# Fitting a minibinder to a DUF2750 protein

How can a small protein grip a surface where greasy side chains lie among charged and polar ones? The target, a DUF2750 domain-containing protein from Bacillota, presents this mixture across helices, loops and a strand. A binder must cover nonpolar surface without stranding polar groups away from water.

Target sequence: MNQQEFDSVLKQPSAIRYEYFIKKVADYEEVWGLFDAGWATADDGQGNLCIPFFPREEFAKHCAVAEWSRYKPKSIDLYSFIETWLAGMKKDNLKASIFPTNTNTAIVEIDILVTDLHTELEKYE

Starting binder, 89 residues: MKTIEYVAFLENKEKDTLKVVVLLKDDNGKLTSEEYKVSEFLEKYKDRFEELAKKAHVFEEDNNGNVIRPKKLSEDELKELIDKFLKKQ

The two are predicted to dock like this:
Amino acid sequence: MNQQEFDSVLKQPSAIRYEYFIKKVADYEEVWGLFDAGWATADDGQGNLCIPFFPREEFAKHCAVAEWSRYKPKSIDLYSFIETWLAGMKKDNLKASIFPTNTNTAIVEIDILVTDLHTELEKYE
Amino acid sequence: MKTIEYVAFLENKEKDTLKVVVLLKDDNGKLTSEEYKVSEFLEKYKDRFEELAKKAHVFEEDNNGNVIRPKKLSEDELKELIDKFLKKQ
């Protein structure tokens, strides 16, 4: 990914970064998280636990700072993400934090995220 | 040239507002967003409304710019939402 795209997408509102995430993970069929003996988590500001996910390695690495500095980017196959990860997160009442930056994020209910990913994947069939 | 990559409608229920964000991408991959009131969006993109409405998501945005509850609206549902906020502007 070129530097102009990288820098400019980080400046976009969280709604736009969410749509960017959906398109990119469906295209590349992989999702990125932050891992160090366990996956990074964050609080949604209301006491609910969420897991951050990123559309590309570079964006995950960009967030590996401060309390997440020990974490490293790790990819998840998109189909494992949908069938195993998101299913487990729903069972555990976890939400997804999609493409967070230092200013804001998209906090998404699992069923909505699954629906959006499936809808986007249909464009490739 | 610039292409429209995404369109998002951002509703803030606390402020009772609706704004429209259009994401553009140039030939070098640079992304820019344009933010509009509903009336401004309709004036600029009236010839492409049906095309763009089919791909638009509506987000609930808080005052910090966090979004929740993205959903896809039908064209008729989106028109109703837009009409609601045109009456307020």

All structures and binding effects here are inferred by computation, not observed. Each mutant changes one binder residue in the template, meaning the best design so far, and is compared with it.

## 1. Phe59 to Glu

Is modelled complex formation favoured or disfavoured by mutating Phe59 to Glu?

Prediction: Strongly disfavoured. In binder strand 4, Phe59 rests against the target's Ala15, Tyr18 and Glu19. With Glu, no reliable binding pose emerges. Losing the ring and bringing a negative charge near target Glu19 probably both hurt. The template keeps Phe.

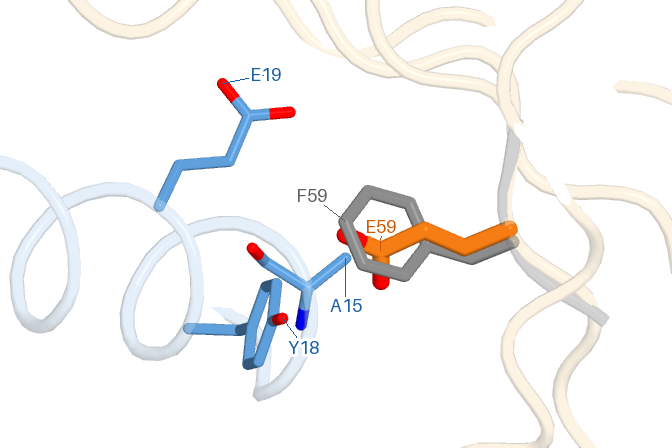
Phe59 to Glu, overlaid on the template's pose near target Ala15, Tyr18 and Glu19, with the old side chain gray, the new one orange and target residues blue. Each close-up shows one of several predicted models, with close polar atoms joined by dashes; the description keeps to bonds found in a majority of the models.

## 2. Asn64 to Ser

Is the Asn64 to Ser mutant predicted to bind more strongly than the template, or more weakly?

Prediction: Neither; it binds about equivalently. Asn64, in a binder loop, only grazes the target's Thr103 and Asn104. Ser makes a backbone hydrogen bond to Asn104, which may merely replace a bond to water. Asn stays.

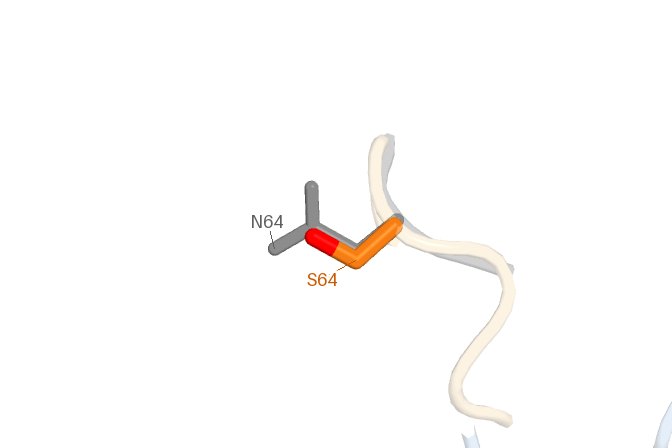
Asn64 to Ser, with no target residue near enough to draw.

## 3. Val67 to Ile

In your opinion, does mutating Val67 to Ile push the computed affinity up or down?

Prediction: Down. Val67, in binder strand 5, touches the target's Ser14, Ala15 and Ala106, while its backbone pairs with that of target Thr105 and Ile107. Ile keeps all of this, so the contacts do not explain the drop. Perhaps room for a larger side chain is scarce. Val stays.

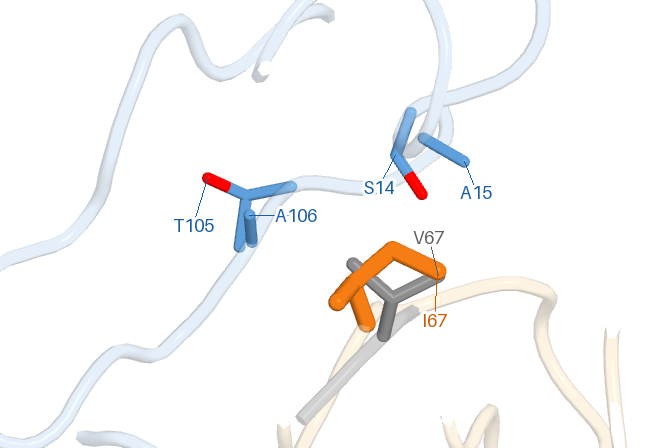
Val67 to Ile, with target Ser14, Ala15, Thr105 and Ala106.

## 4. Tyr6 to Phe

In which direction does mutating Tyr6 to Phe shift the expected affinity?

Prediction: Upward. Tyr6, in binder strand 1, lies against the target's Ile16, Glu19 and Lys23. Phe keeps Ile16 and Glu19 but leaves Lys23, and binder Val67 gains a backbone hydrogen bond to target Ser14. The hydroxyl may have cost more to remove from water than it repaid. This mutant becomes the template.

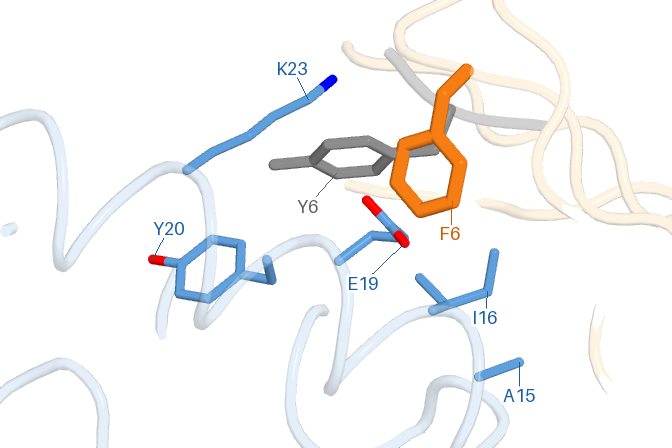
Tyr6 to Phe, with target Ala15, Ile16, Glu19, Tyr20 and Lys23.

## 5. Lys72 to Leu

Is Lys72 to Leu a gain-of-affinity mutation in the model?

Prediction: No, it reduces affinity. From a binder loop, Lys72 forms a salt bridge with the target's Asp116. Leu finds no lasting contact, and binder Pro70 loses its packing against target Tyr18. The charge pair probably helps hold this loop in place. Lys is retained.

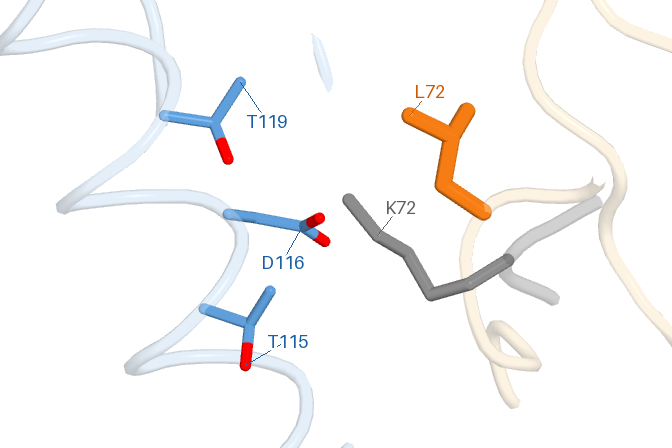
Lys72 to Leu, with target Thr115, Asp116 and Thr119.

## 6. Val67 to Arg

Does mutating Val67 to Arg favour or disfavour the predicted complex?

Prediction: It disfavours it. Val's strand pairing and its contacts with target Ser14, Ala15 and Ala106 disappear. Arg instead hydrogen-bonds to the backbone of target Asp43 and Asp44 and leans on Asp44, Gly45 and Ile107.

The pose shifts: binder Asn66 pairs with target Thr105, and binder Ile68 takes over Ser14 and Ala15. Farther away, binder Asn28 and Leu31 release target Asn2 and Ser8, respectively. As with Ile, the likely lesson is that this position has little spare room. Val stays.

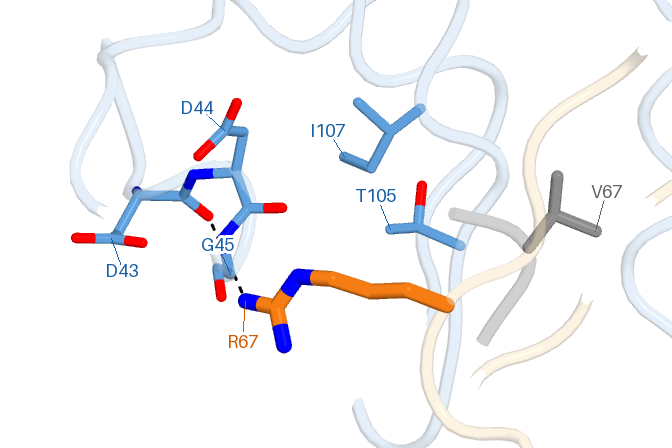
Val67 to Arg, with the old binder overlaid on the new pose near target Asp43, Asp44, Gly45, Thr105 and Ile107.

## 7. Leu31 to Tyr

Which better describes the Leu31 to Tyr mutant: a stronger predicted binder than the template, or a weaker one?

Prediction: A stronger one. Leu31, in binder strand 3, sits against the target's Ser8, Val9 and Tyr20. Tyr keeps these and reaches target Glu5. Its backbone hydrogen bond to Ser8 persists, though the one to target Gln12 is absent in this model. A larger side chain with some polarity may suit this mixed surface. Tyr31 joins the template.

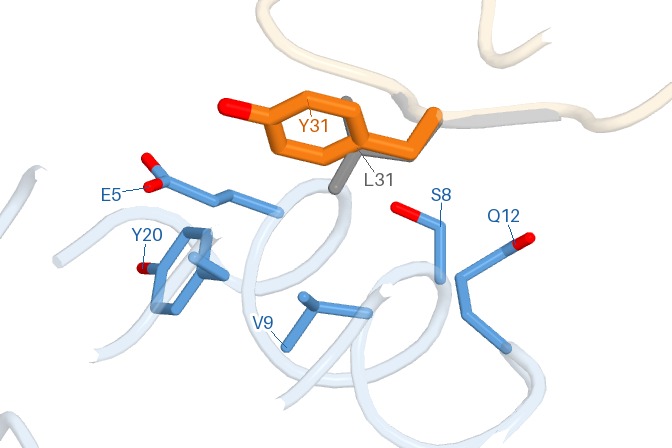
Leu31 to Tyr, with target Glu5, Ser8, Val9, Gln12 and Tyr20.

## 8. Leu23 to Ala

Would you say that mutating Leu23 to Ala moves the modelled affinity up or down?

Prediction: Up. In binder strand 2, Leu23 contacts the target's Gln12 and Ile16, whereas Ala touches only Ile16. Binder Phe6 now reaches target Tyr20 and Lys23, and binder Glu5 forms a salt bridge with that lysine. In exchange, binder Val67 loses its bond to target Ser14, and binder Pro70 leaves target Tyr18 and Ile112. Trimming the side chain plausibly lets the sheet settle better against the target helix. Ala23 is carried forward.

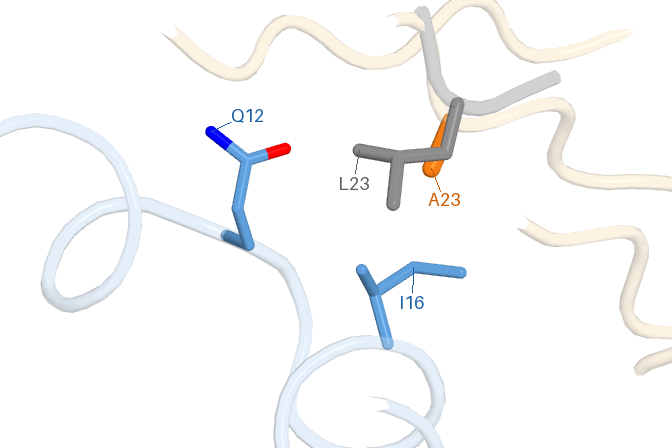
Leu23 to Ala, with target Gln12 and Ile16.

## 9. Phe59 to Trp

Predict the direction in which mutating Phe59 to Trp shifts affinity for the target.

Prediction: Upward; affinity likely rises. Like Phe, Trp covers the target's Ala15 and Tyr18, but it trades Glu19 for Ala106 and Val108. The larger ring seems to span nonpolar surface on both helix and strand.

Binder His57 swaps packing on target Glu19 for a hydrogen bond to Asp116, while binder Ile68 and Pro70 gain target Ile107 and Val108, respectively. Binder Tyr31 leaves target Glu5, and binder Arg69 leaves target Tyr18. Trp59 enters the template.

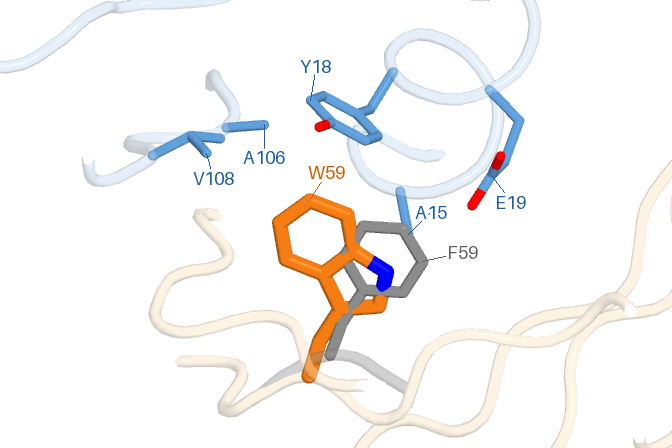
Phe59 to Trp, with target Ala15, Tyr18, Glu19, Ala106 and Val108.

## 10. Glu5 to Gly

Does mutating the binder's Glu5 to Gly bring a gain in computed affinity?

Prediction: No, affinity is about unchanged. This strand 1 residue loses its salt bridge to target Lys23, and Gly makes no stable contact. Binder Tyr31 also stops packing against target Ser8. The bridge apparently contributes little, perhaps because water competes for both charges. Glu stays.

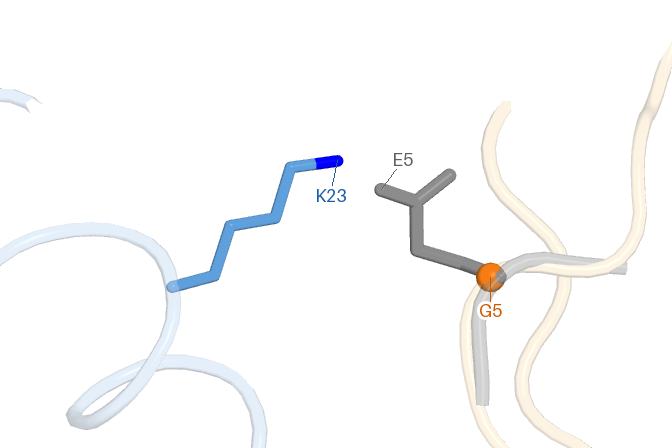
Binder Glu5 to Gly, with target Lys23.

## 11. Asn66 to Glu

Is modelled complex formation favoured or disfavoured by mutating Asn66 to Glu?

Prediction: Neither, to any clear extent. Asn66, in binder strand 5, touches target Asn104 and hydrogen-bonds to the backbone of target Thr105. Glu simply rests against Thr105, suggesting that the hydrogen bond is dispensable. The template keeps Asn.

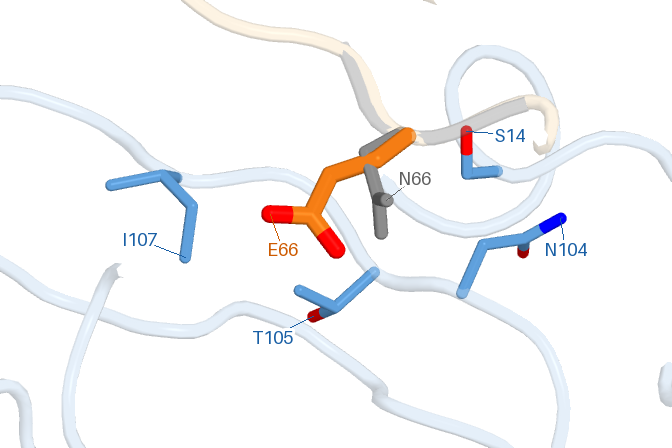
Asn66 to Glu, with target Ser14, Asn104, Thr105 and Ile107.

## 12. Asn28 to Arg

Should we expect the Asn28 to Arg mutant to be a stronger binder than the template, or a weaker one?

Prediction: Neither; it binds about equally well. This binder loop residue keeps its backbone hydrogen bond to target Asn2, and Arg adds packing and a hydrogen bond with target Gln4. Pinning down a long, flexible side chain may cost what those contacts earn. Asn stays.

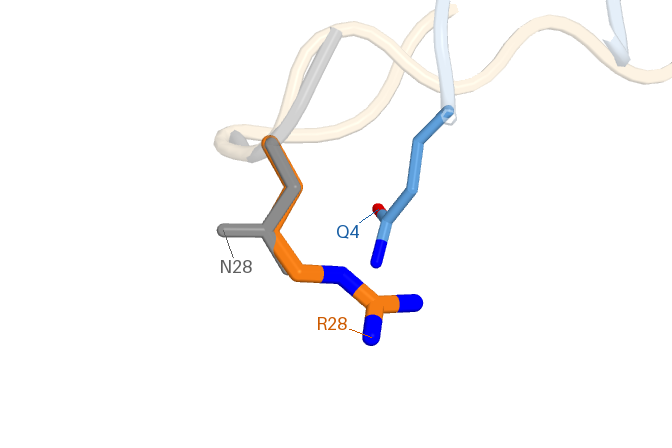
Asn28 to Arg, with target Gln4.

## 13. Tyr31 to Met

What is your view: does mutating Tyr31 to Met push the predicted affinity up or down?

Prediction: Neither direction, it seems. In the current template, Tyr31 lies against target Ser8, Val9, Gln12 and Tyr20, with backbone hydrogen bonds to Ser8 and Gln12. Met preserves those bonds but packs only against Gln12, and binder Ser33 loses target Pro13. The contacts do not explain why so much packing can go, but the ring appears unnecessary. Tyr stays.

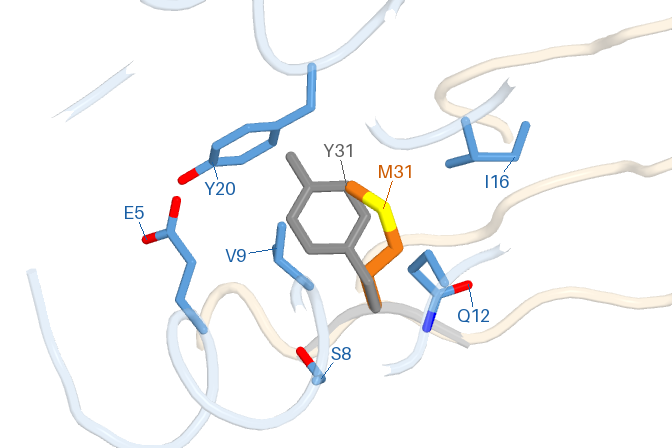
Tyr31 to Met, with target Glu5, Ser8, Val9, Gln12, Ile16 and Tyr20.

## 14. Tyr31 to Arg

Which way does mutating Tyr31 to Arg shift the computed affinity?

Prediction: Neither way; affinity likely stays about level. Arg keeps Tyr's contacts and adds packing and a salt bridge with target Glu5, but approaches the like-charged target Lys24. Binder Lys25 is no longer close to Lys24, and binder Ser33 loses target Pro13. Gains and losses may cancel. Tyr is kept.

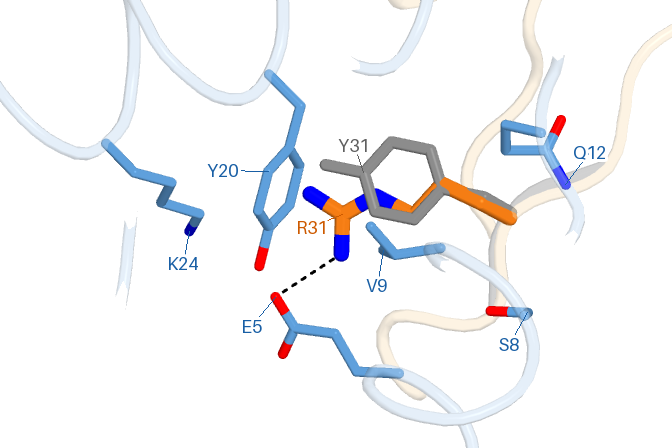
Tyr31 to Arg, with target Glu5, Ser8, Val9, Gln12, Tyr20 and Lys24.

## 15. Lys30 to Asp

Is Lys30 to Asp predicted to be a gain-of-affinity mutation?

Prediction: No, affinity is essentially unchanged. At this position in binder strand 3, either residue just brushes the target's Gln4 and Ser8. With such slight contact, and neither partner charged, reversing the charge probably matters little. Lys stays.

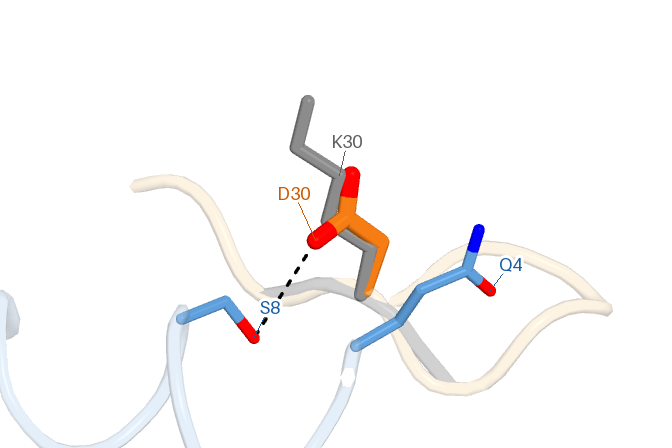
Lys30 to Asp, with target Gln4 and Ser8.

## 16. Ala8 to Leu

Does mutating Ala8 to Leu favour or disfavour complex formation in the model?

Prediction: It disfavours it strongly. Ala8, in binder strand 1, scarcely meets the target's Ala15 and Ile16, whereas Leu presses on both and on Glu19. Binder His57 gains packing on Glu19 but loses its bond to target Asp116. Binder Phe6 leaves target Lys23, and binder Ser33 leaves target Pro13. The added bulk probably acts as a wedge between sheet and helix. Ala stays.

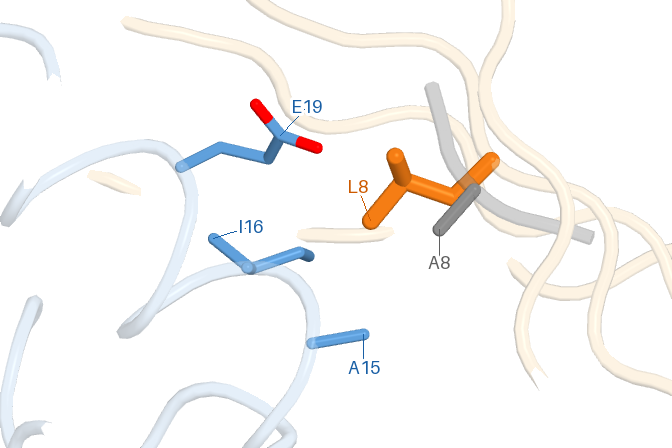
Ala8 to Leu, with target Ala15, Ile16 and Glu19.

## What this target wants

The best design combines Tyr6 to Phe, Leu23 to Ala, Leu31 to Tyr and Phe59 to Trp. It is predicted to bind far better than the starting design, with a confidently modelled interface.

Final binder: MKTIEFVAFLENKEKDTLKVVVALKDDNGKYTSEEYKVSEFLEKYKDRFEELAKKAHVWEEDNNGNVIRPKKLSEDELKELIDKFLKKQ

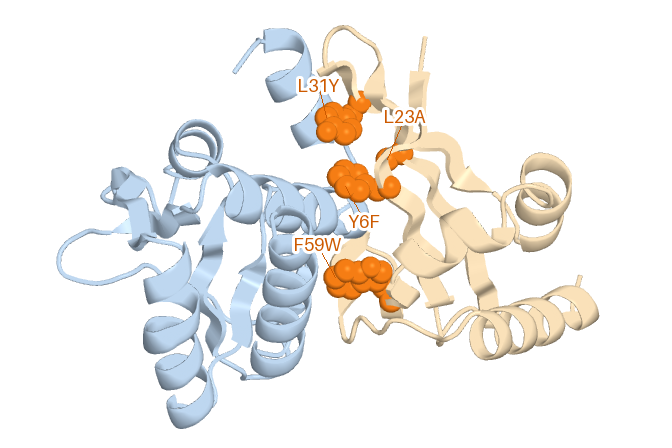
The final complex, with the target pale blue, the binder pale orange and the side chains that differ from the start as orange spheres.

The predictions favour large aromatic side chains where there is room, and small ones where the binder's sheet nears the target helix. Binder Trp59 spans target Ala15, Tyr18, Ala106 and Val108. Binder Phe6, Val21 and Ala23 gather around target Ile16, with Ala preferred to Leu at both binder positions 8 and 23. Binder Val67 pairs its backbone with target Thr105 and Ile107, and fares better than Ile or Arg.

Binder position 31, with backbone bonds to target Ser8 and Gln12, is more permissive: Tyr improves on Leu in the models, and Met or Arg serves about as well as Tyr. Lys is preferred to Leu at binder position 72, although its salt bridge to target Asp116 is not evident in the final model. The mutations tried at binder positions 5, 28, 30, 64 and 66 make little predicted difference.

Above all, the predictions argue against an acidic residue at binder position 59 and extra bulk at positions 8 and 67, even when that bulk makes new contacts.